Student: The target is an archease domain-containing protein: MKAVPRKRRRHWKYRQLAHTADLGWKIWGRSLKEIYANAAAALTSTLTDRRNLRLRETREITVEAPDREALLVTWLNYLLYLYDVEGFLGRDFHILELTPERLSAQARGDIFDPARHVGKTAVKAATYHHLEINPQDHGWQATVILDL

The starting antibody Fv, numbered sequentially along its heavy (HC) and light (LC) chains, is: VH: DVQLQESGPSLVKPSQTLSLTCSVTGDTITSQKWSWIRKFPGNRLEYMGYVSNTGSTYYNPSLKSRISITRDTSKNQYYLDLNSVTTEDTATYYCANGLGEYWGQGTLVTVSA VL: DIVLTQSPATLSVTPGNSVSLSCRASQSVEDNLHWYQQKSHESPRLLIKFASTRLSGIPSRFSGSGSGTDFTLSINSVETEDFGMYFCQQLFSRPRTFGGGTKLEIK

In silico complex, binder last:
Amino acid sequence: MKAVPRKRRRHWKYRQLAHTADLGWKIWGRSLKEIYANAAAALTSTLTDRRNLRLRETREITVEAPDREALLVTWLNYLLYLYDVEGFLGRDFHILELTPERLSAQARGDIFDPARHVGKTAVKAATYHHLEINPQDHGWQATVILDL
Amino acid sequence: DVQLQESGPSLVKPSQTLSLTCSVTGDTITSQKWSWIRKFPGNRLEYMGYVSNTGSTYYNPSLKSRISITRDTSKNQYYLDLNSVTTEDTATYYCANGLGEYWGQGTLVTVSA
Amino acid sequence: DIVLTQSPATLSVTPGNSVSLSCRASQSVEDNLHWYQQKSHESPRLLIKFASTRLSGIPSRFSGSGSGTDFTLSINSVETEDFGMYFCQQLFSRPRTFGGGTKLEIK
Repeated sequence: MKAVPRKRRRHWKYRQLAHTADLGWKIWGRSLKEIYANAAAALTSTLTDRRNLRLRETREITVEAPDREALLVTWLNYLLYLYDVEGFLGRDFHILELTPERLSAQARGDIFDPARHVGKTAVKAATYHHLEINPQDHGWQATVILDL
Repeated sequence: DVQLQESGPSLVKPSQTLSLTCSVTGDTITSQKWSWIRKFPGNRLEYMGYVSNTGSTYYNPSLKSRISITRDTSKNQYYLDLNSVTTEDTATYYCANGLGEYWGQGTLVTVSA
Repeated sequence: DIVLTQSPATLSVTPGNSVSLSCRASQSVEDNLHWYQQKSHESPRLLIKFASTRLSGIPSRFSGSGSGTDFTLSINSVETEDFGMYFCQQLFSRPRTFGGGTKLEIK
């Protein structure tokens, strides 16, 4: 169960699920593009306090996968890779092109700086465990489990 | 610039396997998904399937038991095999990249006794 | 399978006039809708990707609009080189499907 709804728009976008050793997110969006953007925001909120990120850096990202579920995992793991190798933390995610097998996006955010940012929870990977992306009456919902 | 070219027989007998080759230049076969599409007489287009950057495949369910798409990374080529053809498989066959930005010129394959 | 219905089936136009071609999807494809042109004896040519993004090298007289289920390809001031077939394609749901086409011909 997520206990960190953010002000206004964020408390309807994702919610943390209860888990023993791993961290799960439930994600909502009015479109699939919003699902992928909101999942990225949830990942970032796991890694740091998003309020302290500035829009100083931009990354152009393209990822591919066999289906939407694998694409979500690949997307999140690529963002983890950027954090691991460059220290990049996205704050704003704009999904430009999205098919079941391909995502292109612009991520805007900051480089982790211990003087300005707090590391929260370390994440090893996004996983396929209980991974779902399902239509809802007026949009979509997804679940994703992060391996800590 | 990316260029694609189909090659293979123009005439295939019923019950045989239709085999086509797509040669790719200007990009590597492992860079993206590569598709086969066909156009029937009467201007109906059908998406047949793809081979991905990792070698995984997707096939249109209407063709699933008959179709195979493979690749050879050393030759920078990918292939279509369509088994057990009938006259209803007569069409112009195209190769294209995954998003349809680049197409081959197409090859007409007639299935006839 | 998502069915794409293109209308009209044939459109006769005098060069210099403007036209609109319709593509309607049987269910929402969001913006996953491409437009192709195919002239006689040529391969399809991608004009518009993702409903409204014109590819490099495509004349500005071509534009695409719409989302969800209703899409339009507009051609301002049709030129003689524009005659031929136009197809829409959806990439939202497997299998990817094409519309039946609109033939643009000289009046």

Tutor: All structures and shifts in binding here are computed predictions, unconfirmed by measurement.

Student: What does LC F50I/F92L do to binding?

Tutor: Predicted binding becomes weaker. LC F50 originally rests against target E97 and T99, while LC F92 lies against target L32 and W140 and hydrogen-bonds through its backbone to R68. The mutant cannot be placed reliably. Losing flat aromatic surface may matter, but either change could be responsible.

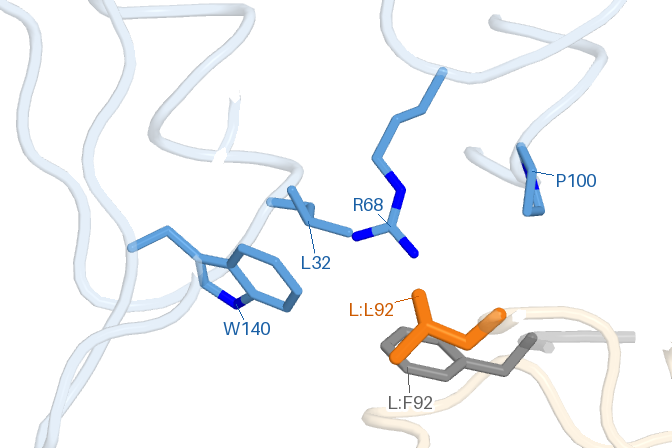
LC F92L is shown near target L32, R68, P100 and W140, with the old side chain gray, the new one orange and target residues blue. Dashes in these pictures mark polar contacts in a single prediction; the text counts only contacts that most of the models share.

Student: Would HC L99A/LC F92E raise or lower binding relative to the start?

Tutor: Lower it, the predictions suggest. Alanine shortens the HC side chain that touches target R102, and glutamate brings charge toward target L32 and W140. Both could cost packing, though the new contacts are uncertain.

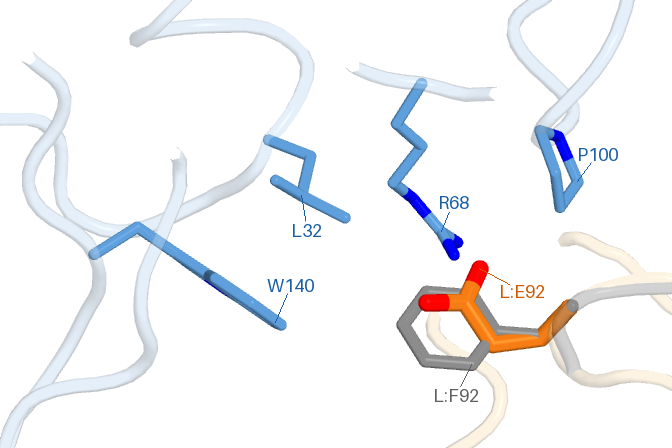
LC F92E is overlaid on the starting pose beside target L32, R68, P100 and W140.

Student: True or false: LC F92A/R94I changes binding very little.

Tutor: False; predicted binding deteriorates, and no dependable pose emerges. Besides the ring, this removes LC R94, which hydrogen-bonds to the backbone of target P66 and lies along E101, forming a salt bridge. Isoleucine's side chain can make neither polar interaction, but the two changes are not separated here.

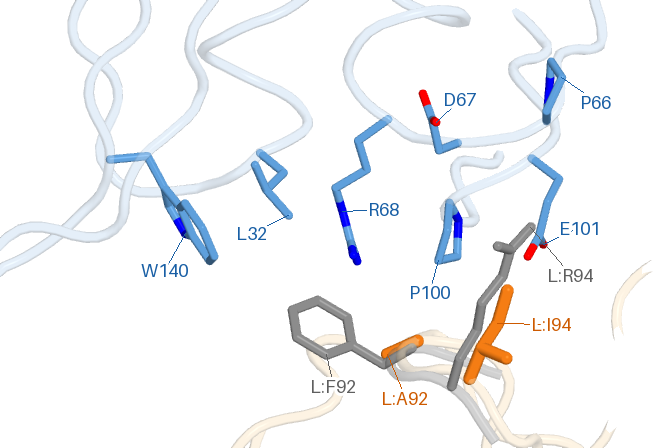
LC F92A/R94I is overlaid on the starting pose near target L32, P66, E101 and W140.

Student: Would LC F92E alone hurt the binder's grip?

Tutor: Yes, it is expected to weaken binding even with HC L99 intact. Its placement is unresolved, but burying a carboxylate against target leucine and tryptophan would presumably be costly.

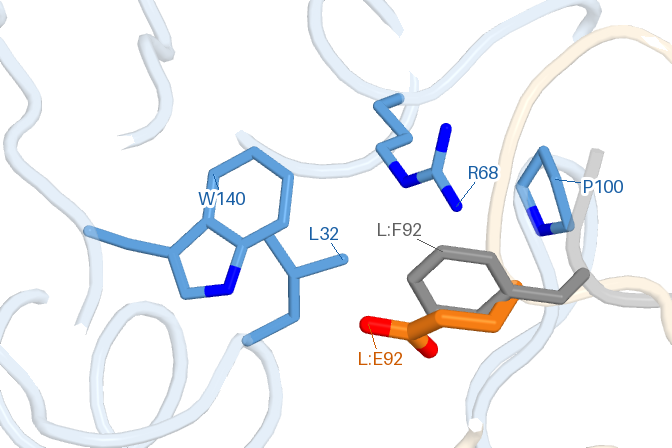
LC F92E is shown with target L32, R68, P100 and W140.

Student: Describe how predicted affinity responds to LC F92Y.

Tutor: It falls. Tyrosine keeps the ring and only adds a hydroxyl, so aromatic character alone seems insufficient. The spot by target L32 and W140 may not accommodate a polar tip, though there is no trustworthy pose to check.

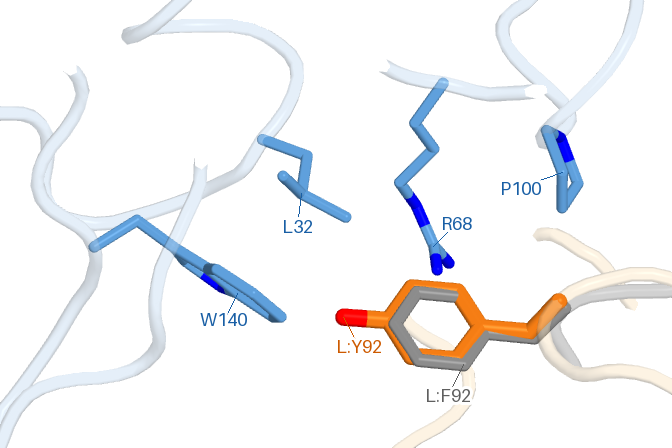
LC F92Y is shown with target L32, R68, P100 and W140.

Student: Is LC F92M a poorer binder than the start?

Tutor: Yes, it is predicted to be poorer, again without a settled pose. Methionine is nonpolar but flexible and lacks a flat face. Together with the tyrosine result, that suggests target L32 and W140 suit both phenylalanine's shape and its hydrophobicity. The starting design remains the current lead.

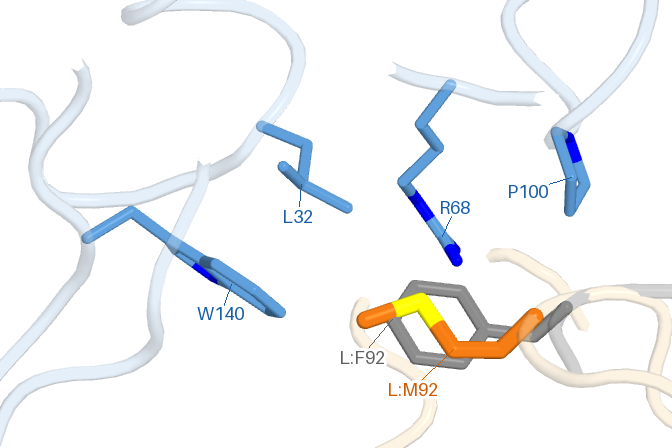
LC F92M is shown with target L32, R68, P100 and W140.

Student: What consequence does HC L99Y/LC R94K have?

Tutor: Predicted binding becomes much stronger, and this mutant is now the current lead. HC Y99 keeps leucine's contact with target R102 and adds packing and a hydrogen bond with target T99. LC K94 reproduces arginine's interactions with target P66 and E101. The added contacts point toward tyrosine's ring and hydroxyl, but neither change is tested alone, so the credit belongs to the pair.

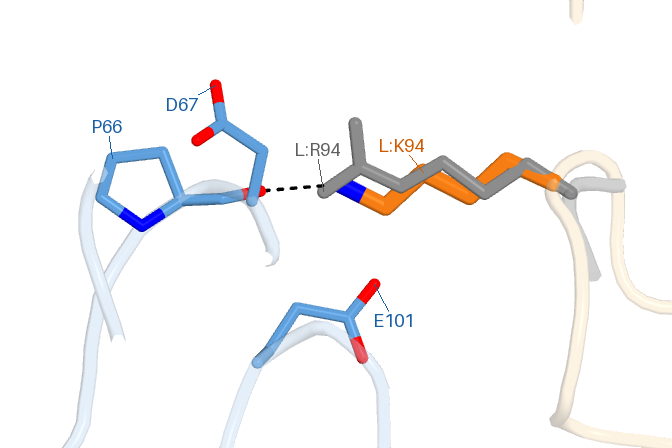
LC R94K is shown with target P66, D67 and E101.

Student: Relative to that lead, would LC D31E/R96D raise or lower binding?

Tutor: Lower it sharply, by prediction. In the lead, LC D31 forms a salt bridge with target K33, and LC R96 forms one with target E101. The first change lengthens an acid, while the second reverses a charge. Repulsion from E101 is plausible, but the changes come together and the mutant's geometry is unclear.

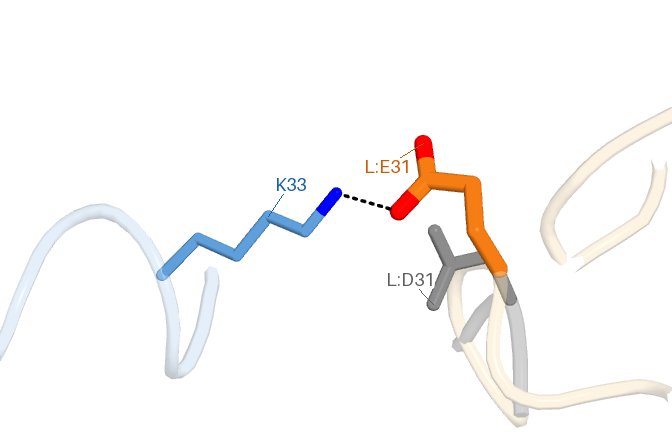
LC D31E is shown with target K33.

Student: True or false: LC N32S makes little difference to binding.

Tutor: False; modelled binding worsens. Both asparagine and the shorter serine hydrogen-bond to the backbone of target L98, so the contacts do not explain the loss.

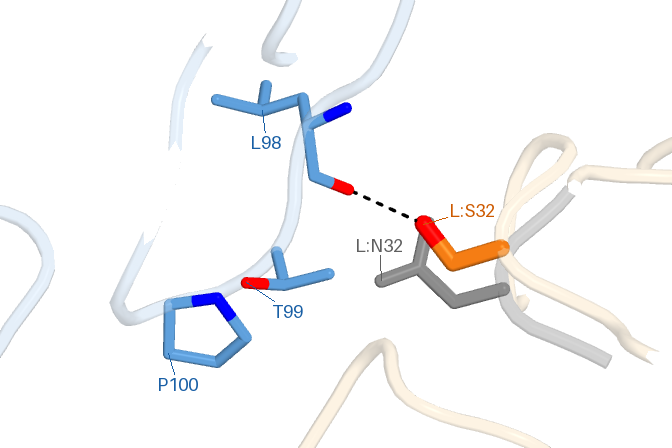
LC N32S is shown with target L98, T99 and P100.

Student: Would LC F92E hurt the grip when made in the current lead?

Tutor: Yes, it is predicted to weaken binding greatly, leaving no reliable pose. HC Y99 and LC K94 apparently cannot compensate for trading the ring against target L32 and W140 for a charge.

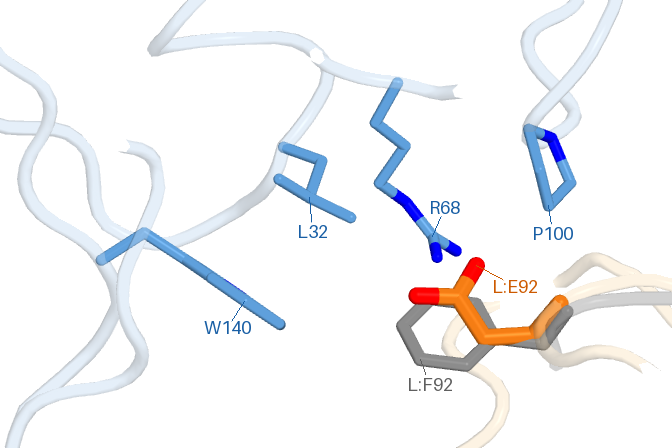
LC F92E is overlaid on the lead's pose beside target L32, R68, P100 and W140.

Student: Describe the effect of LC E30I/D31Y on predicted affinity.

Tutor: It falls steeply. In the lead, LC E30 nestles against target S31 and L32 and hydrogen-bonds to the L32 backbone and W140, while LC D31 pairs with target K33. The mutant's contacts cannot be assigned, but removing both acids probably dismantles this polar network.

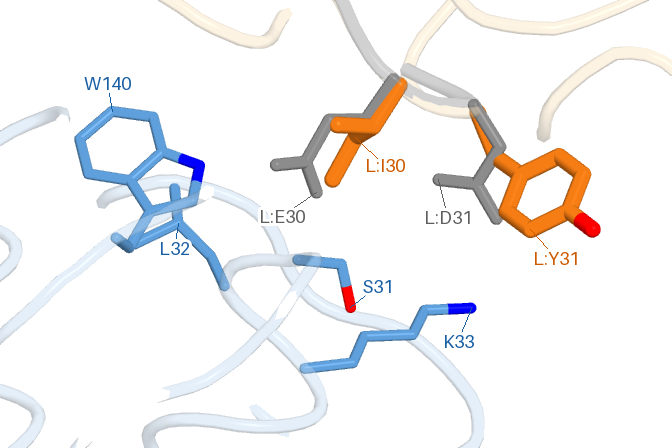
LC E30I/D31Y is overlaid on the lead's pose near target S31, L32, K33 and W140.

Student: Is HC K33L a poorer binder than the current lead?

Tutor: No, it is predicted to bind better, and it becomes the current lead, keeping HC L99Y/LC R94K. Leucine preserves lysine's packing against target E101 but gives up the salt bridge to target E64. HC Y99 also loses its contacts with target T99. Those losses do not explain a gain. One possibility is that leucine is cheaper to shield from water than a charged lysine.

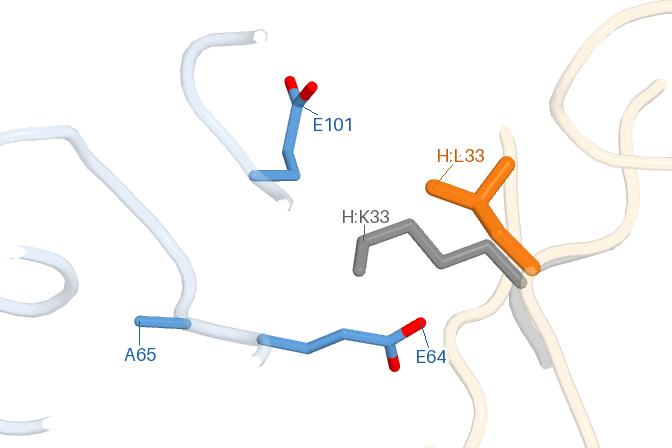
HC K33L is shown with target E64, A65 and E101.

Student: What consequence does HC N53S have?

Tutor: Essentially none; predicted binding is about the same. Serine keeps asparagine's hydrogen bond to target E64, so either small polar side chain seems to serve. The lead retains HC N53.

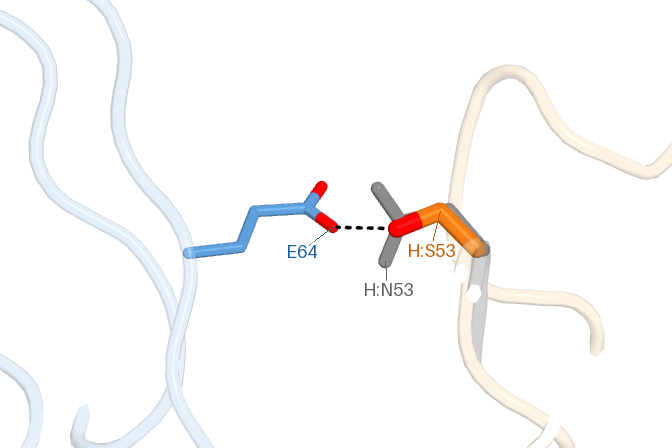
HC N53S is shown with target E64.

Student: Would LC E30V be expected to raise or lower binding?

Tutor: Lower it, most likely. Glutamate's contacts with target S31, L32 and W140 disappear, and valine makes no lasting contact of its own, probably because it is short and its side chain cannot hydrogen-bond. Elsewhere, HC S56 now touches target P66 and HC Y99 returns to target T99, but predicted binding still drops.

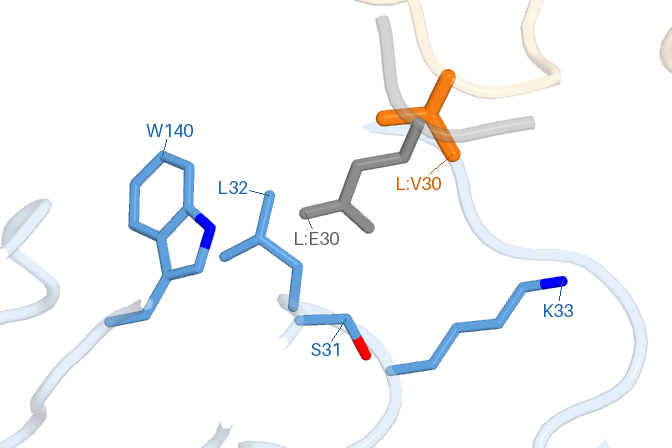
LC E30V is shown with target S31, L32, K33 and W140.

Student: True or false: LC L91K changes binding very little.

Tutor: False; predicted binding deteriorates severely. LC L91 only grazes target T99 and P100, so lost contacts hardly account for that. A long, charged side chain might crowd the interface or disturb its own loop, but without a credible pose this is conjecture.

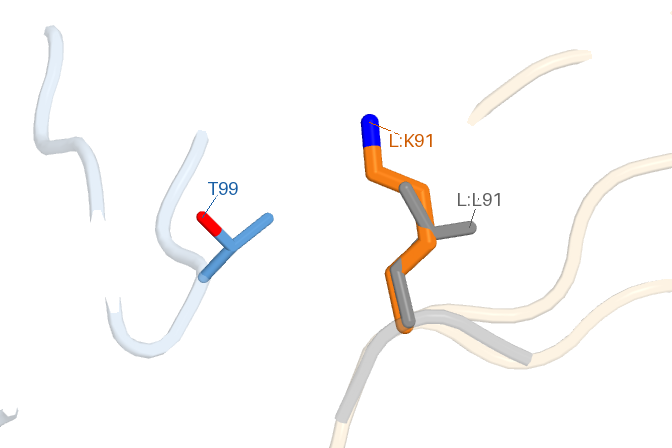
LC L91K is overlaid on the lead's pose beside target T99.

Student: Which design comes out best overall?

Tutor: The one carrying HC K33L/L99Y and LC R94K. It is predicted to bind far better than the start, with moderate confidence in its interface. Its sequence is: VH: DVQLQESGPSLVKPSQTLSLTCSVTGDTITSQLWSWIRKFPGNRLEYMGYVSNTGSTYYNPSLKSRISITRDTSKNQYYLDLNSVTTEDTATYYCANGYGEYWGQGTLVTVSA VL: DIVLTQSPATLSVTPGNSVSLSCRASQSVEDNLHWYQQKSHESPRLLIKFASTRLSGIPSRFSGSGSGTDFTLSINSVETEDFGMYFCQQLFSKPRTFGGGTKLEIK

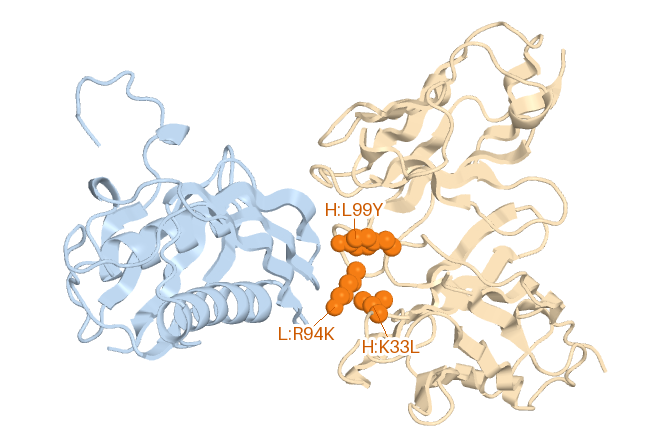
The whole final complex shows the target in pale blue and the binder in pale orange, with HC K33L/L99Y and LC R94K as orange spheres.

Student: So what does this target want from a binder?

Tutor: The predictions favor phenylalanine at LC 92 against target L32 and W140, with glutamate at LC 30 hydrogen-bonding to the same patch. They also prefer asparagine to serine at LC 32, by the target L98 backbone.

Around target E101, the favored design supplies positive charges from LC K94 and R96, packing and a hydrogen bond from HC Y50, and nonpolar contact from HC L33. HC Y99, favored together with LC K94, ends up lying against target R102 and hydrogen-bonding to it and E97. A small polar residue at HC 53 reaches target E64.

LC D31 and K49 form salt bridges with target K33 and E97 respectively, and the LC F50 ring covers target E97 and T99, though none of these is tested alone.

The predictions argue against replacing LC F92, even conservatively, putting valine at LC 30 or lysine at LC 91, and, less certainly, facing target E101 with an acid. Yet they do not favor every salt bridge: at HC 33, leucine outperforms the lysine that makes one.